Changing an 88-residue minibinder against a surface-adhesin protein E-like domain

A phenylalanine in a short stretch of helix stands out at this site on the surface-adhesin protein E-like domain-containing protein from Chromobacteriaceae. Near it lie a proline-containing loop and a strand with backbone groups free to pair. All structures and outcomes here are computed, and none has been measured.

The target sequence is: MKTRISLLLALLSLPAMAAEPDWGVYQQGSALELAMDRNSIWVEKDGLVHFVNQERFSERQYDKATDIKYFIRRTSGYASCSKQQYTFVGFEYADKRGRQLYSTMFPVQRFAWKWQSVEQGSVADTMLQVVCYLAKSAPHKKPE

The starting minibinder is: GPSREEIREAIDYALEQAEEAIARALAALRAAARARGDDDDDDDDDDEGRFVVEPSLEVDDEGVTLSIRVSNVDTGDEIEPVIRVSLQ

Predicted structure:
């Protein structure tokens, strides 16, 4: 009883901490660096793959809708490796030091997701190839 | 009851209406921060303030309700606009 209570209290008292991102740069251009958070890759029961993509811009960007200036956009989404499609389900903006300025996740159920196909050789195709490679070679356990 | 296509269209419409509601909420939170003198735009480094937008979607036979909690992390202020789209 006492040992189990202490273990439960320790587990319950642990702060909810996000895993540190593990950015792997997969494309570098003069205007834009693309990276994938390797710690964000997990495979759902139906085979869809979760991912978080990061766009680091060399020049300040502006989102008129939120009136936010940013250098980094991180976009979370799901990929279908079998269908070669992806969808985005949330995003955040960050300053040039990576400090989060804005974040949101759309609470949209799967049936309402808007899937996008990739054109062979496009930037989105490269992103999808990276996601699907990581899902096969180094998937993580889904948090929670 | 409503079809999946009707629900999808209502969700899309709610999300489209949400953009302006979020923009107004952010503007109000920025104005409140300036009134406090805490996280104010006079400090013109890259410090835009920090915001979290937490939408919550409920779907029932009568419609779609989108509640959006818009929070300023630095001040603790928040505003929660609500968008209702009828399916009846």
């Amino acid at each position: 009883m006492k040992t189990r209570i202490s273990l439960l209290l320790a587990l319950l008292s642990l702060p909810a901490m996000a895993a540190e991102p593990d950015w792997g740069v997969y494309q570098q251009g003069s205007a834009l660096e693309l990276a994938m958070d390797r710690n964000s890759i997990w495979v759902e029961k139906d085979g869809l793959v979760h991912f978080v993509n990061q766009e680091r811009f060399s020049e300040r960007q502006y989102d008129k809708a939120t009136d936010i200036k940013y250098f980094i956009r991180r976009t979370s989404g799901y990929a279908s490796c079998s269908k070669q499609q992806y969808t985005f389900v949330g995003f955040e903006y960050a300053d040039k030091r990576g400090r989060q300025l804005y974040s949101t996740m759309f609470p949209v159920q799967r049936f309402a997701w808007k899937w996008q196909s990739v054109e062979q050789g496009s930037v989105a195709d490269t992103m999808l190839q990276v996601v699907c490679y990581l899902a096969k070679s180094a998937p993580h356990k889904k948090p929670e | 009851g409503p079809s999946r296509e009707e629900i999808r269209e209502a969700i899309d419409y709610a999300l489209e209406q949400a953009e302006e509601a979020i923009a107004r909420a952010l503007a109000a939170l920025r104005a409140a921060a300036r009134a406090r003198g805490d996280d104010d735009d006079d400090d013109d480094d890259d410090d835009e303030g920090r915001f979290v937008v937490e939408p919550s979607l409920e779907v029932d036979d009568e419609g779609v309700t989108l509640s959006i909690r818009v929070s300023n992390v630095d001040t603790g202020d928040e505003i929660e606009p609500v968008i209702r789209v009828s399916l009846q």

The binder's first helix runs along the site. Its R4 and I7 rest on that phenylalanine, the target's F111, its D12 forms a salt bridge with target K114, and its R30 hydrogen bonds to the backbone of target T66 and D67. The binder's first strand pairs with the target through F51 and V53, then passes target P107 at P55 and L57. Every change is made in the binder, and each variant is compared with the baseline, the best design up to that point.

P55L ranks about level with the starting design. The proline lies against target M105 and P107, while the leucine lies against F106 and P107, and binder L26 picks up target Y102. Trading one nonpolar contact for another seems to bring little, and the proline stays.

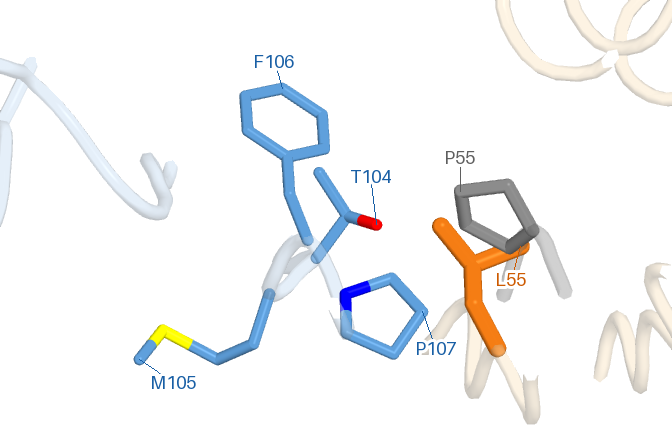
P55L beside target T104, M105, F106 and P107, with the old side chain in gray, the new one in orange and target residues in blue. Throughout, dashed lines are the polar contacts of just the one model drawn; a bond that most other predictions lack is treated as absent in the text.

L15M+E48P ranks higher and becomes the baseline. In the binder's helix, L15 only grazes target F106 and V108, whereas the longer, more flexible methionine settles against P107. In the binder's loop, E48 brushes target D67 and K69, and the proline has no lasting contact. Better nonpolar packing is a plausible cause, but the two changes arrive together, so neither can take the credit alone.

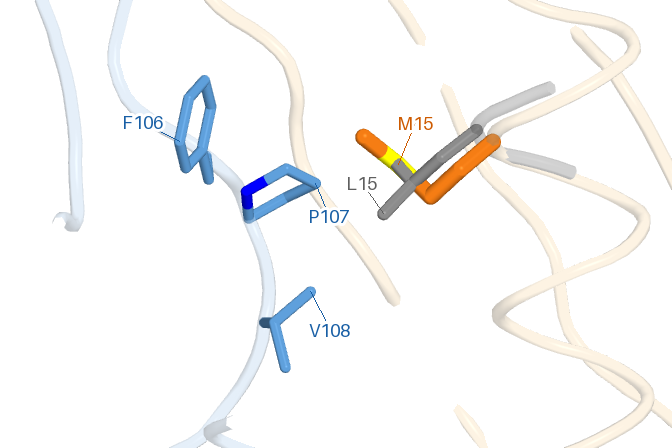
L15M with target F106, P107 and V108.

With R8K, the ranking holds steady. The arginine hydrogen bonds to the backbone of target F111, and the lysine does the same while also leaning on F111 and A112. Either long, positive side chain appears able to serve, and the baseline keeps R8.

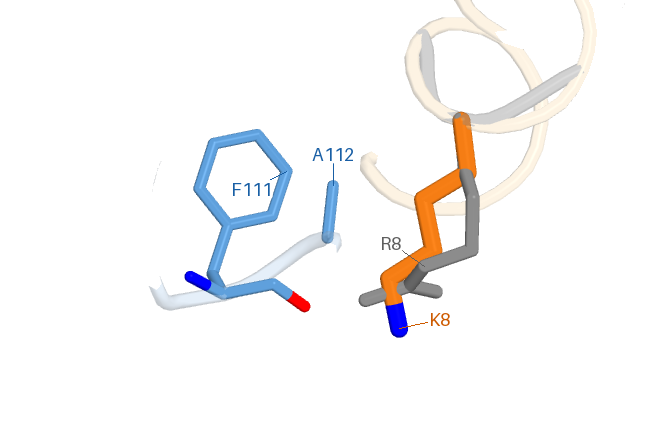
R8K near target F111 and A112, with the old binder laid onto the new pose.

F51M ranks far lower. This strand position keeps its backbone hydrogen bonds to target L101 and S103, although binder R30 loses its bond to the backbone of target D67. The contacts at position 51 do not explain so large a drop. The aromatic ring may help hold the binder's strand in shape.

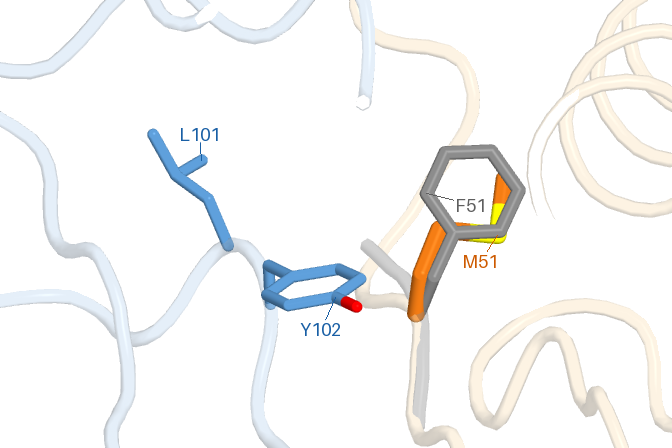
F51M alongside target L101 and Y102.

P48I leaves the ranking essentially where it is. Neither proline nor isoleucine stays in touch with the target, which suggests that this loop position has little direct role at the interface. P48 is retained.

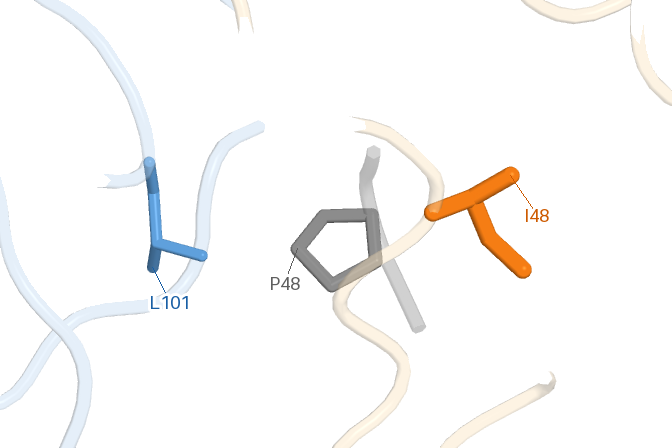
P48I with target L101.

F51L falls far below the baseline. The backbone bonds to target L101 and S103 again survive. Binder L26 gains target Y102, while binder R50 moves away from target R99. Two nonpolar replacements have now fared badly with the pairing intact, so the phenylalanine's size or flat shape probably matters beyond its greasiness.

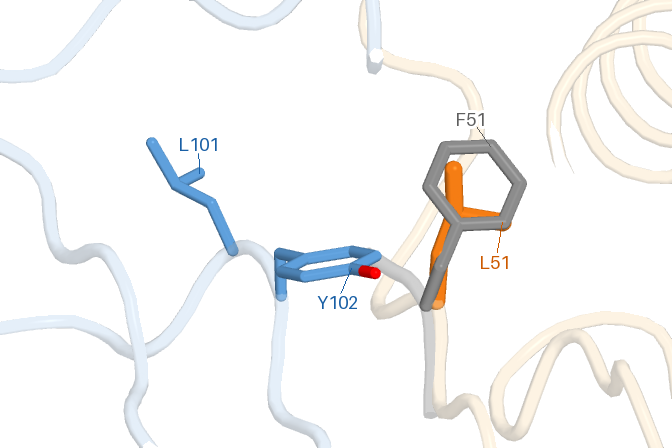
F51L next to target L101 and Y102.

R50F+V53I ranks much lower, and the complex can no longer be modelled with confidence. In the baseline, R50 lies along target R99 and L101, while V53 touches Y102 and T104 and hydrogen bonds through its backbone to S103 and T104. A ring at one position or extra bulk at the other could disturb this closely paired strand, but the variant cannot tell us which.

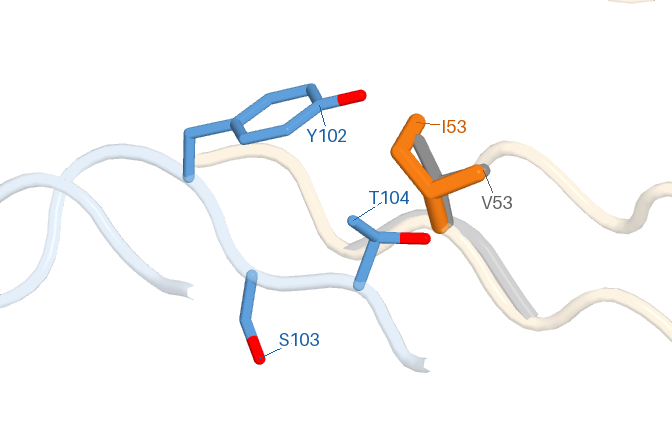
V53I near target Y102, S103 and T104, with the variant laid onto the earlier design's pose.

R30W also ranks far lower, with no reliable placement of the binder. The arginine it removes reaches from the helix to the backbone of target T66 and D67. A rigid tryptophan, with a single hydrogen bond donor, is unlikely to reproduce that arrangement.

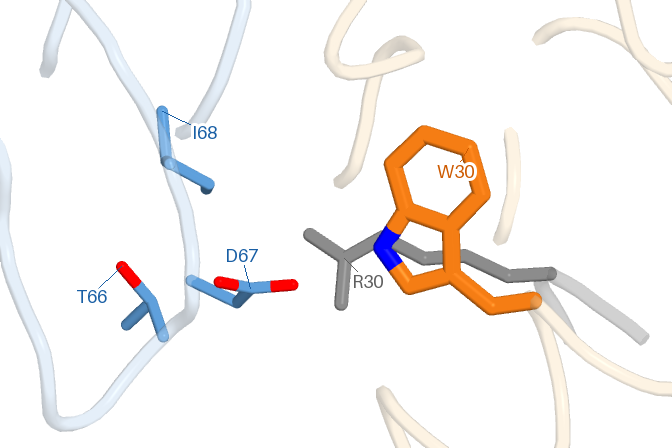
R30W with target T66, D67 and I68.

For R50M, the ranking drops steeply. One might expect relief from removing a positive charge beside target R99. Yet the arginine also packs against R99 and L101, and the methionine only skims R99, Q100 and L101. Binder R8 loses its bond to target F111 as well, though binder R30 gains packing on target D67. The arginine's fit seems to outweigh any repulsion, and this change shows that replacing it can be costly even with V53 untouched.

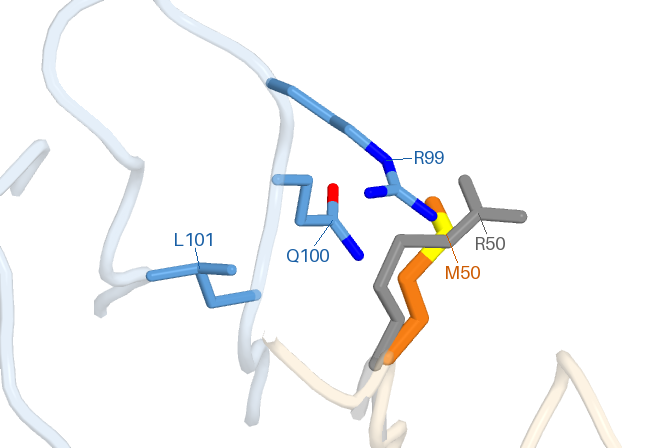
R50M beside target R99, Q100 and L101.

R30M lands far lower than the baseline. Methionine rests against target D67 but cannot donate the arginine's hydrogen bonds to the backbone of T66 and D67, and a new contact between binder L26 and target Y102 does not compensate. Taken with the tryptophan result, this suggests that the target loop needs a long hydrogen bond donor.

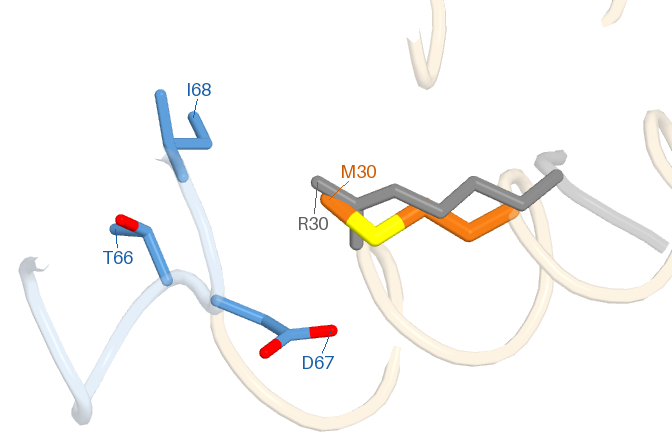
R30M against target T66, D67 and I68.

L57M ranks higher and is carried forward. Both side chains sit on target P107, so the visible gains are elsewhere: binder M15 adds target V108, and binder R8 adds packing and a hydrogen bond at target A112, the latter to its backbone. An unbranched side chain may let the neighboring helix settle more closely.

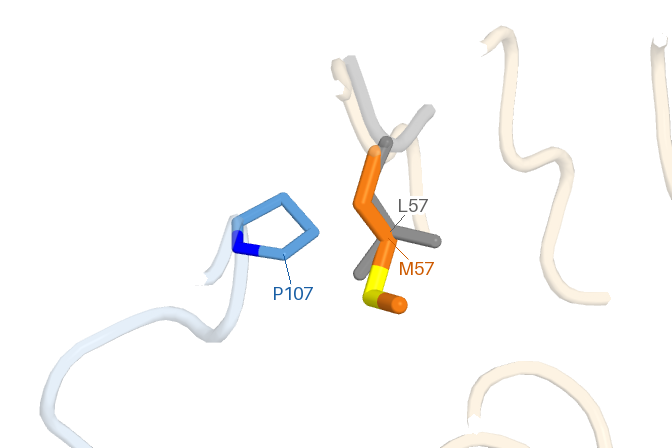
L57M at target P107.

V52G+P55A ranks lower. V52 only lightly touches target Q100 and S103, and glycine keeps just a trace of the S103 contact. Alanine at 55 meets target F106 in place of M105 and P107. Binder M15 gains F106 too, but binder V53 loses its hydrogen bond to target T104 and binder R8 its bond to target A112. Glycine tends to loosen strands and alanine offers little surface, so either change could be responsible.

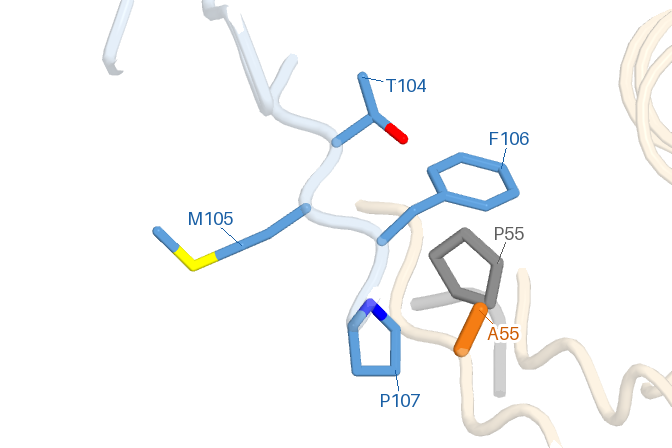
P55A with target T104, M105, F106 and P107.

P55Q ranks higher, giving a new baseline. Glutamine gives up the proline's contact with target M105, keeps P107 and adds a hydrogen bond to T104. Binder M15 also gains target F106. The improvement comes despite binder R8 leaving target A112 and binder D46 losing its salt bridge to target R60. Since leucine made no headway here, the polar group reaching T104 is the likely advantage.

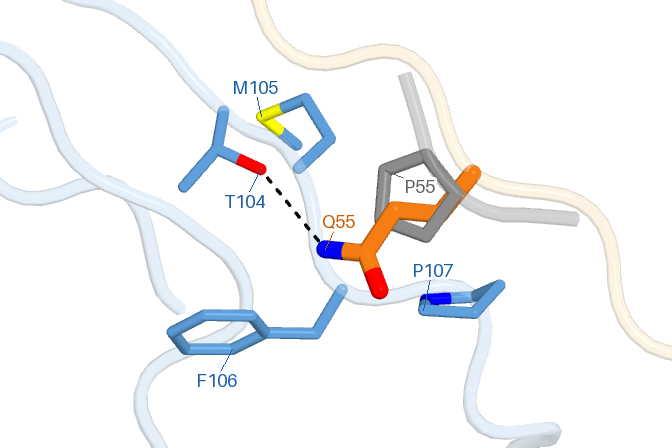
P55Q among target T104, M105, F106 and P107.

M57W ranks far lower. Tryptophan covers both target P107 and V108, where methionine touches only P107. However, binder I11 loses V108 and binder M15 loses both P107 and V108, while binder E19 gains target A65. The large ring appears to crowd the helix off this patch, so more contact at one position can cost contact at others.

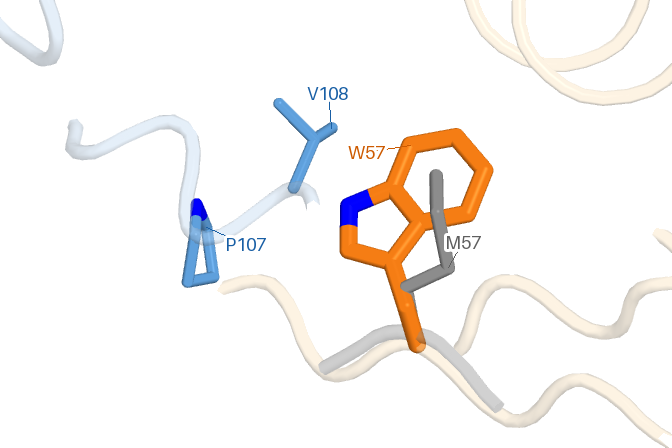
M57W over target P107 and V108.

R4A makes no clear difference to the ranking. Alanine gives up the arginine's contact with target F111, while binder E19 gains target A65 and binder L66 gains target P107. The contact at position 4 looks dispensable, perhaps because binder I7 also covers F111. With nothing gained in rank, R4 remains.

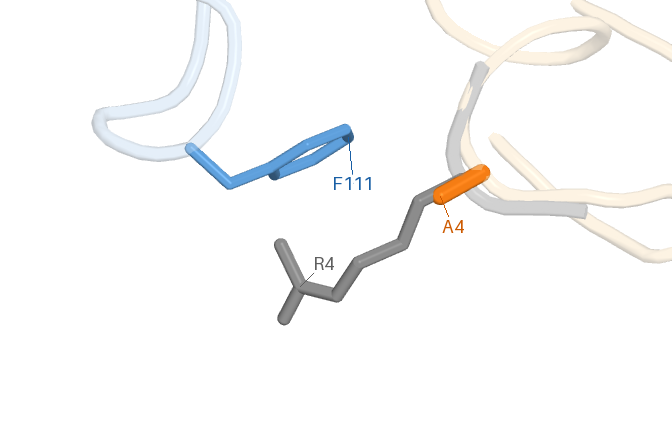
R4A near target F111.

I11L ranks lower. Isoleucine sits against target V108, but leucine, the same size and branched one carbon farther out, makes no stable contact with the target. Binder R30 also stops packing on target D67, although binder L66 gains target P107. Shape seems to count here, and the isoleucine is kept.

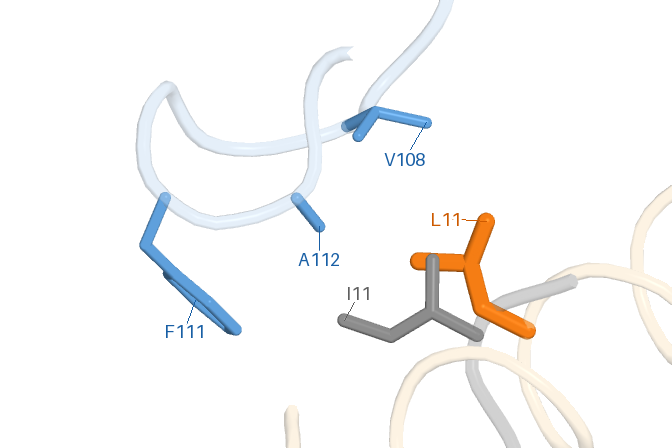
I11L with target V108, F111 and A112.

The best design carries L15M+E48P+L57M+P55Q. It ranks far higher than the starting design, and its interface is predicted with confidence.

Its sequence is: GPSREEIREAIDYAMEQAEEAIARALAALRAAARARGDDDDDDDDDDPGRFVVEQSMEVDDEGVTLSIRVSNVDTGDEIEPVIRVSLQ

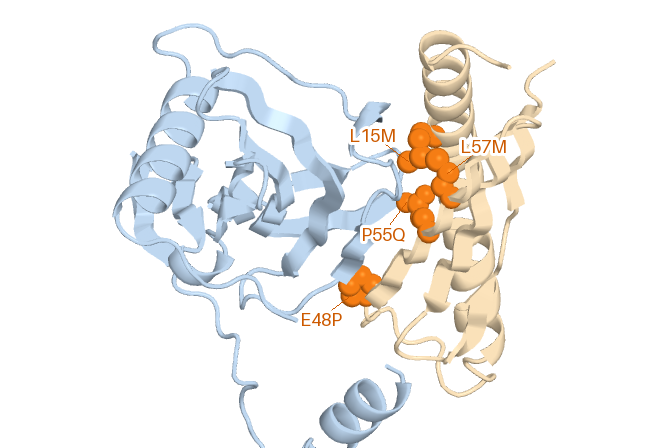
The whole final complex, with the target in pale blue, the binder in pale orange and the side chains that differ from the start as orange spheres.

The predictions favor a binder that pairs a strand with target L101 to T104 and fits nonpolar side chains around target F106, P107 and V108. On the binder's strand, that means arginine at 50 despite the nearby like charge, phenylalanine at 51, and a polar glutamine at 55 to reach target T104. Valines at 52 and 53 are the safer choice, though neither was changed alone. The nonpolar patch suits isoleucine at binder position 11 and flexible methionines at 15 and 57, with 15 tested only alongside another change. Binder R30 supplies hydrogen bonds to the backbone of target T66 and D67.

There is more freedom at binder positions 4 and 48, and position 8 accepts arginine or lysine. The predictions argue against nonpolar replacements for R30 or R50, aliphatic replacements for F51, leucine at 11, and a bulky ring at 57 that competes with the binder's own helix for the target surface.